The target was a 4Fe-4S domain-containing protein.

Target sequence: MILNPESEVLEELAKSILLAARTAPKAKGVDDIVTALVEKQDIETLASTMERLADEKGPGFAFLKRDAANLRNAGAVILIGVKTSGAAGLDCGACGFKTCAEMLDRQKVEVEFRGPNCMLKHVDLGIAIGAAAAKAKDFCIDNRVMYSIGAAARVSFMQDAHVVFGIPLSVTGKNIFFDRK

Starting antibody Fv, with heavy (HC) and light (LC) chains each numbered sequentially: VH: DVQLQESGPSLVKPSQTLSLTCSVTGDSVIVSSVSWIRKFPGNRLEYMGYVLYSGNTKYNPSLKSRISITRDTSKNQYYLDLNSVTTEDTATYYCANRYLDYWGQGTLVTVSA VL: DIVLTQSPATLSVTPGNSVSLSCRASQSVVGFLHWYQQKSHESPRLLIKYTRIRASGIPSRFRGRGRGTRFRLSINSVETEDFGMYFCQQVKKLPSTFGGGTKLEIK

The two are predicted to dock like this:
């Protein structure tokens, strides 16, 4: 008999959640989505990176420390990001440039994330994140989509990605990511 | 890719100020922090400090009274000033990006009378 | 300051054999440890970041492991271009510090 076994499958379910991100529709079928499962040994490095970003970015970014505490308490953590191999070629202007060629020629800006990027790549990322969050809900797994975990992961483990978000996962009797204090 | 290039004098007299420039070019140029690192004769590396794009700095405490790291974002240049140098400051000086995966070629600075 | 002690100081190896280099920290750096290669007349080259993650373009024969105070860099099937100096660096606490280096040379 194995008592309270549901936590033992969380990492495998996290991989199943990432399948939803992988199969989400992408513009023109070009898959620039990157995914990762954070290993337990890397949690503290990631959380400490979040706290350093809070200090570097200054007032208004204290939420990075709150989210670092949530990360330390999560049962598993997934990362979903996008790297861009180019633009969709639609010259649609949504990225702020008249043509895709103008956007691609733009000198890149890098803070925690790298841009400019084609707007459709950001839409692809949003759809993938939404699909993952919906799948986590179907598994009854508590979660919260977090820029903060993504920013820390991008500047440390996932530097090749342009934009990254994190989703901590928890299977306890209480949703700790929206906890009242 | 990011490219970094150090420039400045190769010879500085004791008690003067060592001043170096790091010019940064490439795709990710505008927003990275720049670090300064030096390598002494005998292969000892010393992290000197950094400046963030915001202008915020952190310095190695052993250098804090003598070091200044600044930037000019319009020129995409980063500057190292080390005051009151001695022969013990003879080293190869490097600038590097935020992630330390791009380093300049290094410039040898000799401090001698 | 966190002192990093690298051993051995020199390691002689025949190409094709495997080696392991050691870096020990005077206090825990968690996983905030990087490895660099530096060949004569070149800049340091980042090999491994955050203990285990290969930098872009680094061959899979380079592997890092460790946590806390004890770290190792392994090179499987050493190639002739691998000879040179290897440094570890901690980035946990200011000032960031480097180890004294290990020279990898042909046997």
């Amino acid at each position: 008999m194995i008592l309270n076994p549901e936590s033992e499958v969380l990492e495998e379910l996290a991989k199943s959640i990432l399948l939803a991100a992988r199969t989400a529709p992408k513009a023109k079928g070009v898959d620039d989505i990157v995914t990762a499962l954070v290993e337990k040994q890397d949690i503290e490095t990631l959380a400490s990176t979040m706290e350093r970003l809070a200090d570097e970015k200054g007032p208004g970014f204290a939420f990075l420390k709150r989210d670092a505490a949530n990360l330390r308490n999560a049962g598993a953590v997934i990362l979903i990001g996008v790297k861009t191999s180019g633009a969709a070629g639609l010259d649609c202007g949504a990225c702020g440039f008249k043509t895709c060629a103008e956007m691609l020629d733009r000198q890149k800006v890098e803070v925690e994330f790298r841009g400019p990027n084609c707007m459709l790549k950001h839409v692809d990322l949003g759809i993938a994140i939404g699909a993952a969050a919906a799948k986590a809900k179907d598994f009854c797994i508590d979660n919260r989509v977090m820029y903060s975990i993504g920013a820390a992961a991008r500047v440390s483990f996932m530097q090749d990605a342009h934009v990254v978000f994190g989703i901590p996962l928890s299977v306890t009797g209480k949703n700790i990511f929206f906890d009242r204090k | 890719d990011v490219q970094l290039q150090e420039s400045g004098p190769s010879l500085v007299k004791p008690s003067q100020t060592l001043s170096l420039t790091c010019s940064v070019t490439g795709d990710s140029v505008i927003v990275s922090s720049v670090s300064w690192i030096r390598k002494f004769p005998g292969n000892r590396l010393e992290y000197m400090g950094y400046v963030l794009y915001s202008g915020n700095t952190k310095y190695n405490p052993s250098l804090k009274s003598r070091i200044s790291i600044t930037r000019d974002t319009s020129k995409n240049q980063y500057y190292l000033d080390l005051n009151s140098v001695t022969t013990e400051d003879t080293a190869t000086y490097y600038c590097a990006n935020r992630y330390l995966d791009y380093w300049g070629q290094g410039t040898l600075v000799t401090v001698s009378a | 300051d966190i002192v990093l002690t690298q051993s051995p100081a020199t390691l002689s190896v025949t190409p094709g054999n495997s080696v392991s280099l050691s870096c020990r920290a005077s206090q825990s750096v968690v996983g905030f440890l990087h490895w660099y290669q530096q060949k004569s007349h070149e800049s340091p080259r980042l090999l491994i970041k955050y203990t285990r993650i290969r930098a872009s373009g680094i061959p899979s024969r380079f592997r890092g492991r460790g946590r806390g105070t004890r770290f190792r860099l392994s090179i499987n099937s050493v190639e002739t271009e691998d000879f040179g100096m290897y440094f570890c660096q901690q980035v946990k606490k200011l000032p960031s510090t480097f180890g004294g280096g290990t020279k990898l040379e042909i046997k």

Every structure and outcome here was computed, and none was measured in an assay.

The first step combined HC Tyr99Phe, HC Asp101Gln and LC Phe32Asn. This variant's predicted binding outperformed that of the starting design. In CDR-H3, position 99 gave up its hydrogen bond to target Arg154 and rested against target Glu110 and Val155, while Gln101 turned a glancing contact with target Gln159 into a hydrogen bond. In CDR-L1, Asn32 replaced a ring lying across target Thr45, Ser48 and Arg52 with a hydrogen bond to Ser48. HC Arg98 also gained a salt bridge to target Glu112. The credit could not be divided, and all three substitutions went forward in the incumbent, our best design so far.

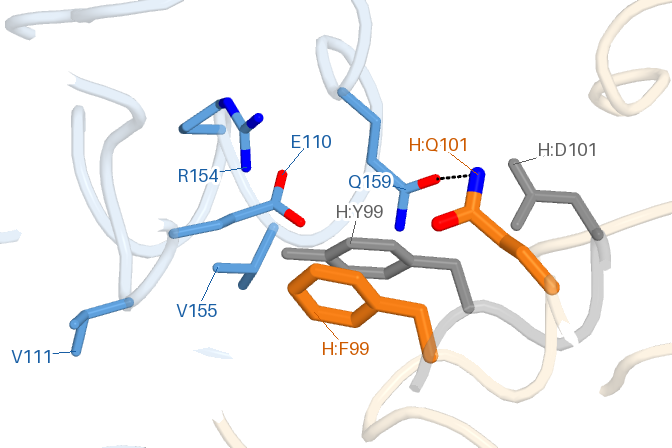
HC Tyr99Phe and Asp101Gln, with old side chains gray, new ones orange, and target residues including Glu110, Arg154, Val155 and Gln159 blue. These views use one predicted model apiece and draw its polar contacts as dashes; the description keeps to bonds found in a majority of the models.

Next came LC Val30Tyr. With it in place, the binder was predicted to outbind the incumbent. This CDR-L1 valine had touched target Glu44 and Thr45, whereas tyrosine lay against Glu44 and Ser48. The larger ring probably covered the helix surface better, and it was kept.

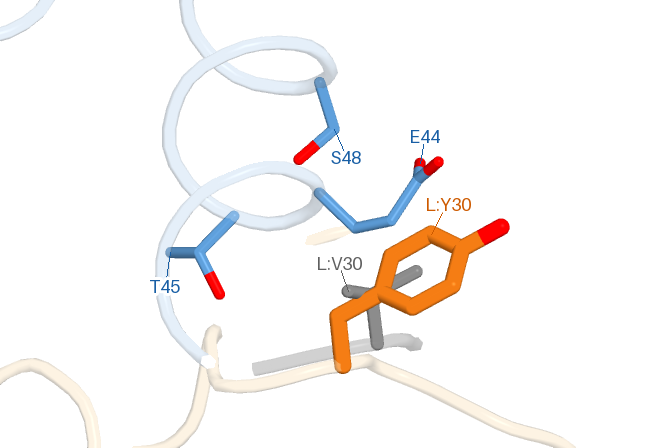
LC Val30Tyr beside target Glu44, Thr45 and Ser48.

Step three tried HC Leu52Ser, HC Phe99Arg and LC Val91Thr. In the model, these left the binder far worse at binding, with no reliable pose. HC Leu52 had leaned on target Glu56, HC Phe99 on target Glu110, Val155 and Gln159, and the LC Val91 backbone had hydrogen-bonded to target Arg52. Placing a charge beside hydrophobic Val155 may have contributed.

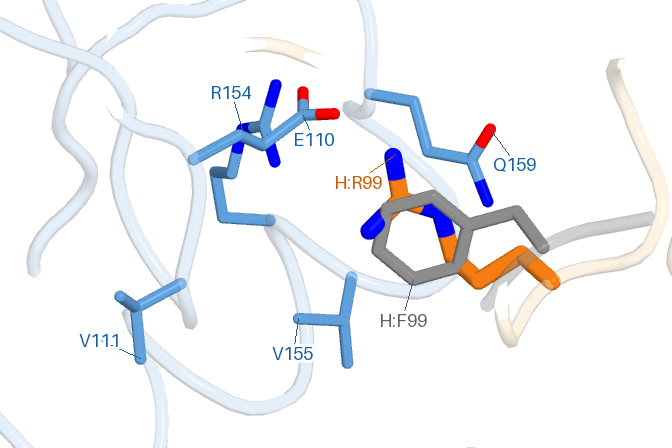
HC Phe99Arg, overlaid on the earlier pose, near target Glu110, Val155 and Gln159.

Step four brought HC Phe99Trp, LC Lys49Thr and LC Val91Tyr. Predicted engagement of the target waned sharply, and the binder could not be placed with confidence. The framework lysine had hydrogen-bonded to target Gln159. Threonine may have fallen short of it, or the two bulkier rings may have crowded the interface.

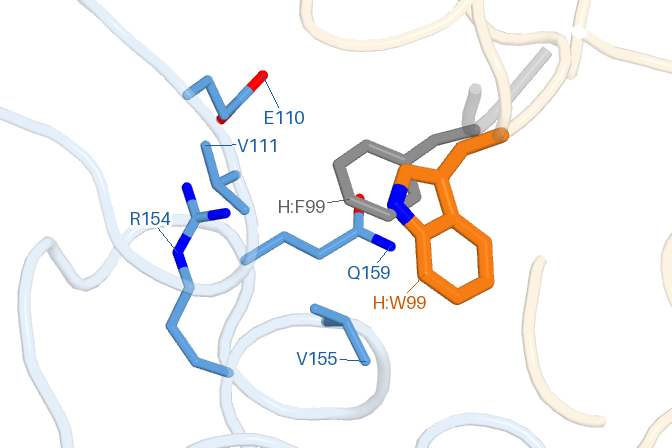
HC Phe99Trp, overlaid on the earlier pose, near target Val111, Val155 and Gln159.

Then came HC Ile30Leu, HC Phe99Leu and LC Asn32Asp. This variant's computed binding fell far below the incumbent's. HC Ile30, in CDR-H1, had nestled against target Gln107 and Lys108, so the substitutions touched that loop contact, the packing on target Val155 and the bond to target Ser48 at once. No dependable structure emerged to separate their effects.

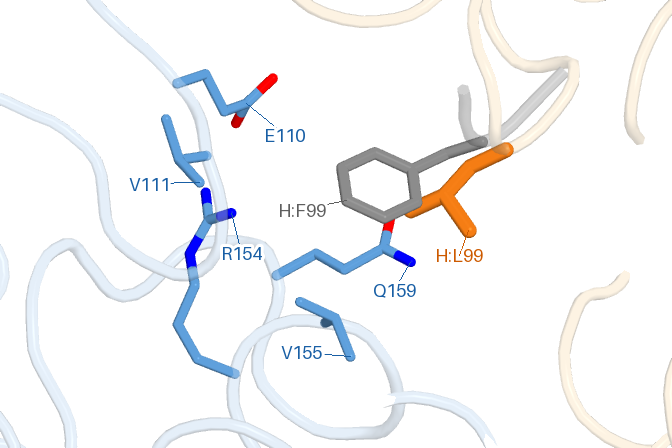
HC Phe99Leu, overlaid on the earlier pose, near target Glu110, Val155 and Gln159.

Step six tested LC Asn32Leu alone. With it in place, the binder was predicted to underperform the incumbent by a wide margin. The hydrogen bond to target Ser48 disappeared, and the binder adopted a different pose, with leucine against target Thr45, Ser156 and Phe157. Leucine is close to asparagine in size but has no polar group, which suggests that the amide had helped hold the binder in position.

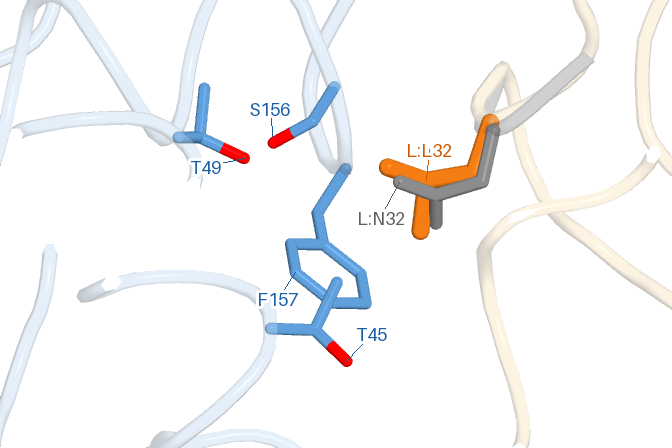
LC Asn32Leu, with the old binder overlaid on the new pose, near target Thr45, Ser156 and Phe157.

Step seven joined HC Ser28Glu, LC Lys49Gln and LC Arg52Tyr. In the model, these left the binder better at binding the target. In CDR-L2, arginine's salt bridges to target Glu39 and Asp42 gave way to a tyrosine that hydrogen-bonded to Asp42 and lay against both it and target Phe157. Its hydroxyl and ring plausibly suited this partly acidic, partly aromatic patch. LC Gln49 preserved the hydrogen bond to target Gln159, and HC Glu28 the backbone pairing with target Lys108. Elsewhere, the HC Gly26 backbone bonded to target Gln107 and LC Arg67 met target Gln41, although HC Ile30 lost its packing on Lys108 and HC Ser32 its bond to target Glu110. The three substitutions entered the incumbent together, their separate contributions unknown.

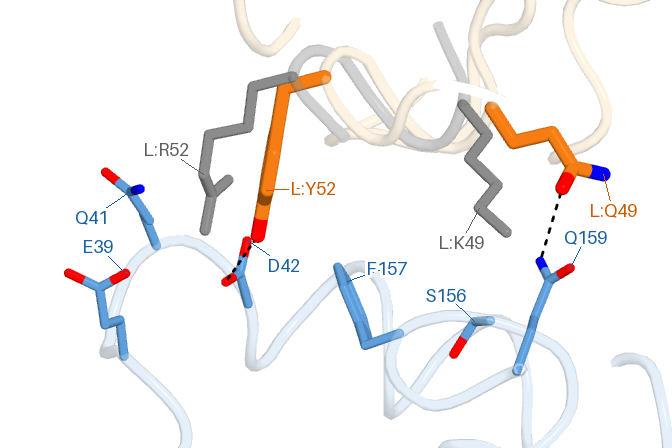
LC Arg52Tyr and Lys49Gln with target Glu39, Asp42, Phe157 and Gln159.

Step eight tried HC Tyr53Ser, HC Asn56Val and LC Tyr50Lys. Modelled engagement dropped steeply, leaving no trustworthy pose. In CDR-H2, Tyr53 had hydrogen-bonded to target Lys57 and Glu112, and Asn56 to the backbone of target Glu56. LC Tyr50 had covered target Thr45 and Ser156. Removing two rings and an amide presumably sacrificed some of these contacts.

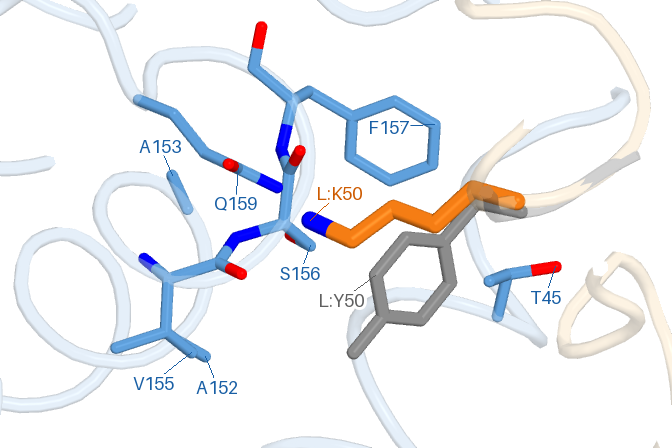
LC Tyr50Lys, overlaid on the earlier pose, near target Thr45, Ser156 and Phe157.

HC Ile30Leu, LC Asn32Glu and LC Tyr52Trp followed. This variant's predicted binding lagged far behind the incumbent's, and its placement was uncertain. HC Ile30 had still touched target Gln107, and LC Asn32 had by now bonded to both target Ser48 and Arg52. Glutamate may have been too long there, while tryptophan lacked tyrosine's hydroxyl for target Asp42.

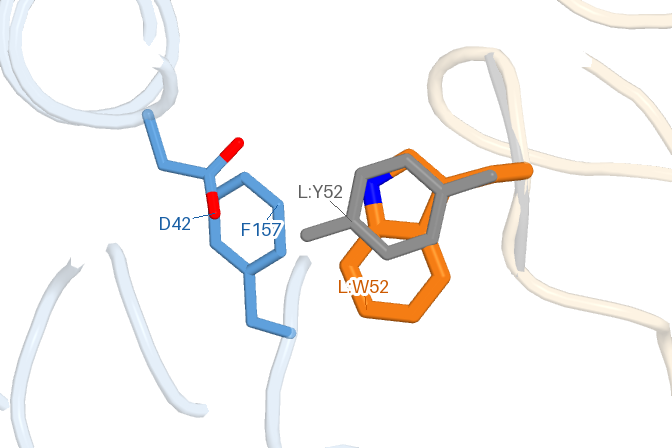
LC Tyr52Trp, overlaid on the earlier pose, beside target Asp42 and Phe157.

Step ten made HC Tyr50Met, HC Leu52Ile and HC Phe99Met. With these in place, the binder was expected to underperform the incumbent. Met50 still rested on target Glu56, but Ile52 only grazed that residue, and Met99 only brushed target Val155, where their predecessors had packed. Looser packing was a likely cause.

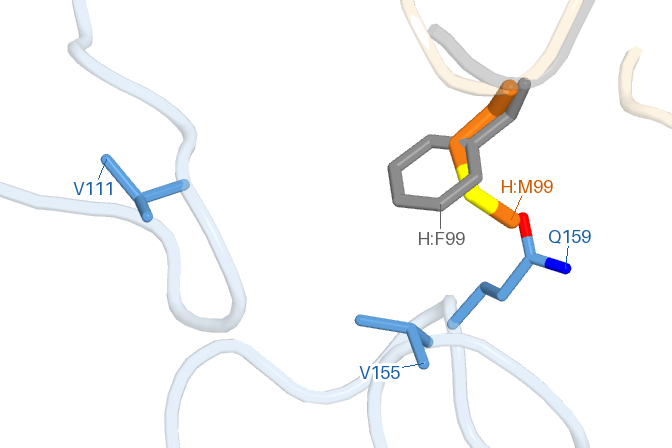
HC Phe99Met with target Val111, Val155 and Gln159.

Step eleven changed CDR-H1 through HC Asp27Tyr, Glu28Asp and Ile30Leu. In the model, these left the binder much worse at binding, without a settled pose. Asp27 had scarcely reached target Gln107, but Glu28 and Ile30 had both paired with the backbone of target Lys108. Such bonds depend on loop shape, which the new side chains may have disturbed.

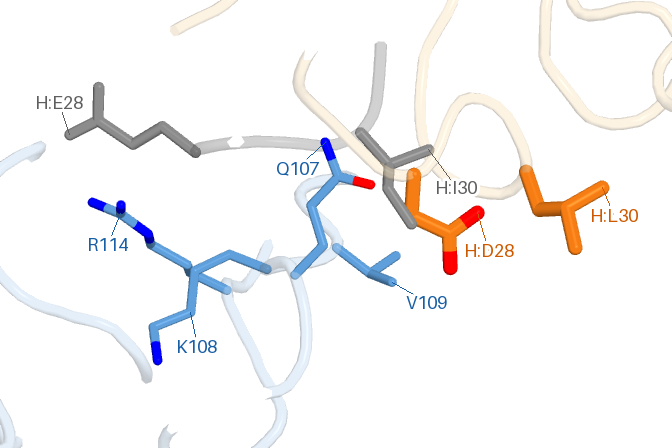
HC Ile30Leu and Glu28Asp, overlaid on the earlier pose, near target Gln107 and Lys108.

Next were HC Asp27Arg, Leu52Met and Arg98Pro. Computed engagement weakened greatly. Arg98 had formed salt bridges with target Glu56 and Glu112. Now the pose shifted, none of the new residues held a steady contact, and the CDR-H1 backbone bonds to target Lys108 vanished. Proline both removes the charge and constrains the backbone, making it a reasonable but unproven suspect.

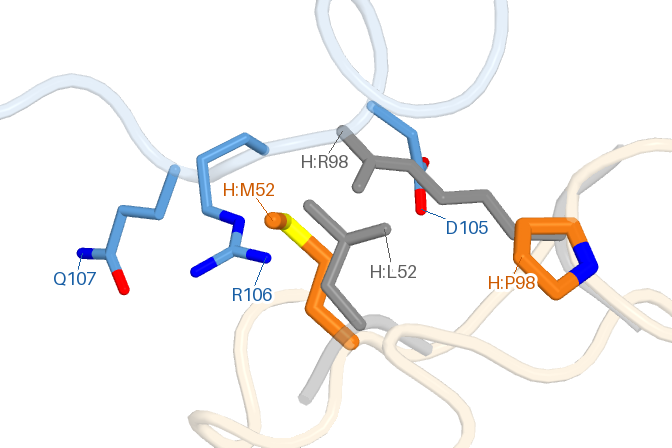
HC Arg98Pro and Leu52Met, with the old binder overlaid on the new pose, and target Asp105, Arg106 and Gln107.

Step thirteen combined HC Leu52Asp, LC Tyr50Ser and LC Lys92Arg. This variant's predicted binding greatly underperformed the incumbent's. LC Ser50 traded ring packing for a hydrogen bond to target Ser156, and LC Arg92 gained a salt bridge to target Glu51. However, HC Asp52 lost contact with target Glu56, perhaps through charge repulsion, and HC hydrogen bonds to target Lys57, Gln107 and Lys108 were lost. The new polar contacts apparently did not compensate.

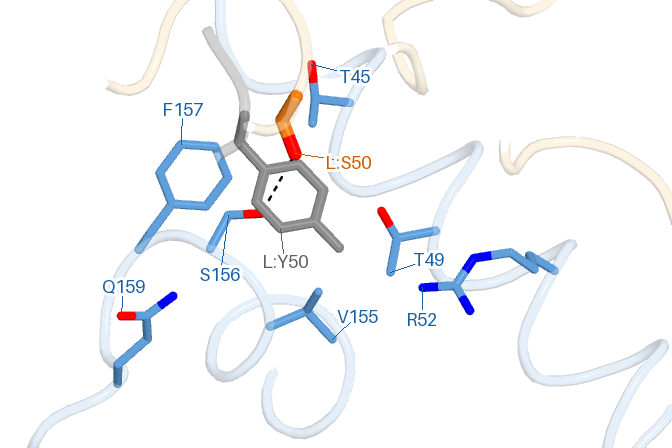
LC Tyr50Ser with target Thr45, Ser156 and Phe157.

Step fourteen tested LC Lys92Thr, in CDR-L3. With it in place, the binder was predicted to fall far short of the incumbent. Both residues merely skimmed target Arg52, so the local contacts did not explain the result. Elsewhere, HC Tyr53 lost its hydrogen bond to target Lys57, hinting at an indirect effect.

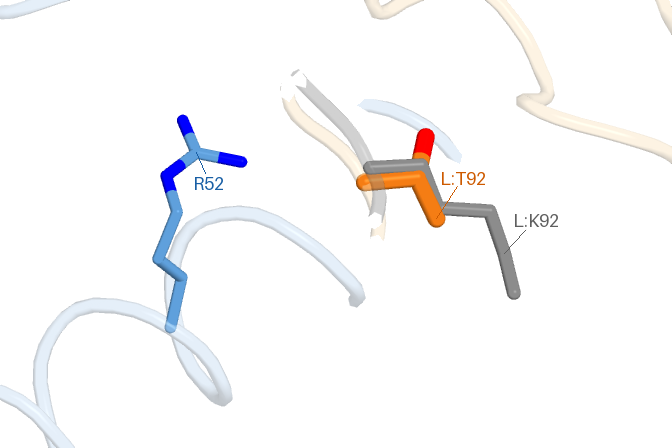
LC Lys92Thr beside target Arg52.

Then came HC Tyr53Lys alone. In the model, it left the binder far worse at binding, with no convincing pose. Tyrosine had lain on target Val111 while hydrogen-bonding to target Lys57 and Glu112. Lysine could in principle pair with the glutamate, but it lacks the ring and may have been repelled by Lys57.

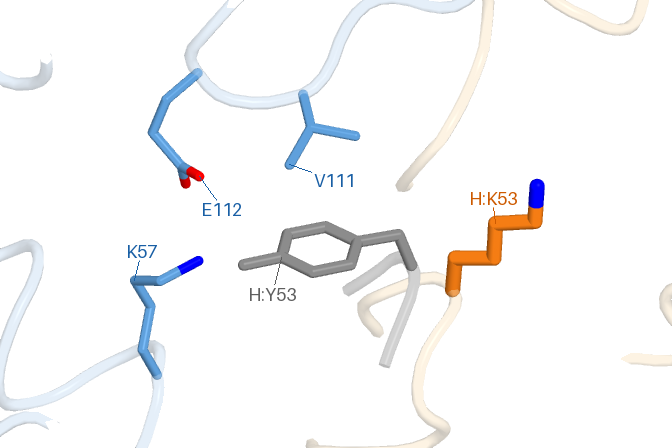
HC Tyr53Lys, overlaid on the earlier pose, near target Lys57, Val111 and Glu112.

Step sixteen paired HC Glu28Val with two reversions, HC Phe99Tyr and LC Gln49Lys. Predicted engagement waned sharply, and no pose could be trusted. The replaced residues had contacted target Lys108, Val155 and Gln159, respectively. Both restored residues had made contacts in the starting design, so valine may have unsettled CDR-H1, though this step did not isolate it.

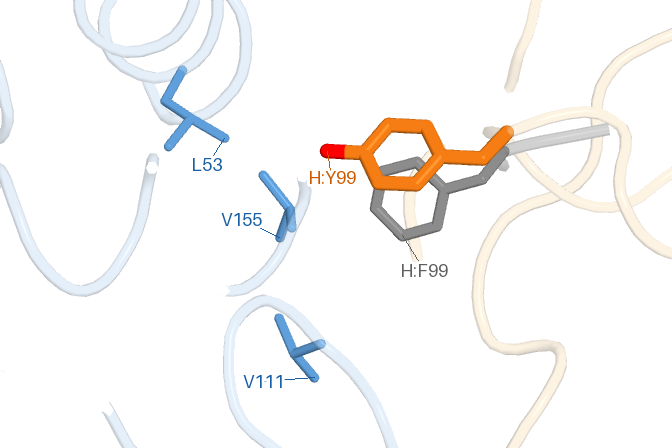
HC Phe99Tyr, overlaid on the earlier pose, near target Leu53, Val111 and Val155.

The best design overall was therefore the incumbent from step seven: VH: DVQLQESGPSLVKPSQTLSLTCSVTGDEVIVSSVSWIRKFPGNRLEYMGYVLYSGNTKYNPSLKSRISITRDTSKNQYYLDLNSVTTEDTATYYCANRFLQYWGQGTLVTVSA VL: DIVLTQSPATLSVTPGNSVSLSCRASQSVYGNLHWYQQKSHESPRLLIQYTYIRASGIPSRFRGRGRGTRFRLSINSVETEDFGMYFCQQVKKLPSTFGGGTKLEIK

It carried HC Ser28Glu, Tyr99Phe and Asp101Gln, with LC Val30Tyr, Phe32Asn, Lys49Gln and Arg52Tyr. Its predicted binding was far better than at the start, and its interface was modelled with confidence.

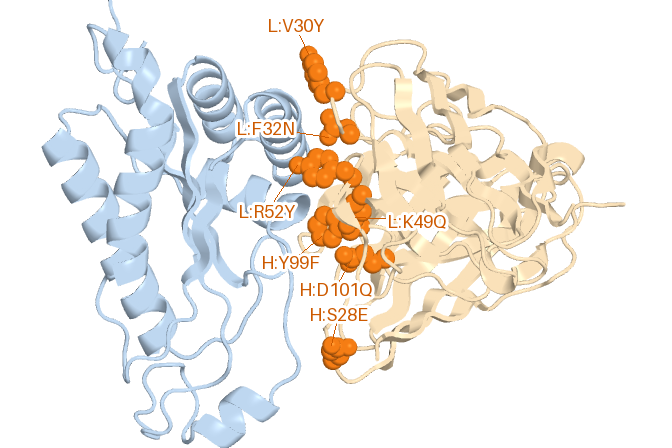
The final complex, with the target pale blue, the binder pale orange and the substituted side chains as orange spheres.

So what did this target want? On the HC, the predictions favored a CDR-H1 whose backbone at Glu28 and Ile30 paired with target Lys108, a tyrosine at 53 spanning target Lys57, Val111 and Glu112, and a positive Arg98 between target Glu56 and Glu112. Nonpolar Leu52 and Phe99 supplied packing against target Glu56 and Val155. On the LC, they favored tyrosines at 30, 50 and 52 along the target's helices, a small neutral amide at 32 for target Ser48 and Arg52, and a hydrogen-bonding partner at 49 for target Gln159.

The clearest evidence came from single substitutions, which supported LC Tyr30 and argued against LC Asn32Leu, LC Lys92Thr and HC Tyr53Lys. More tentatively, since these changes came in groups, the predictions favored leaving HC Ile30, Arg98 and Phe99 and LC Tyr50 and Val91 alone, and avoiding acidic side chains at HC 52 and LC 32.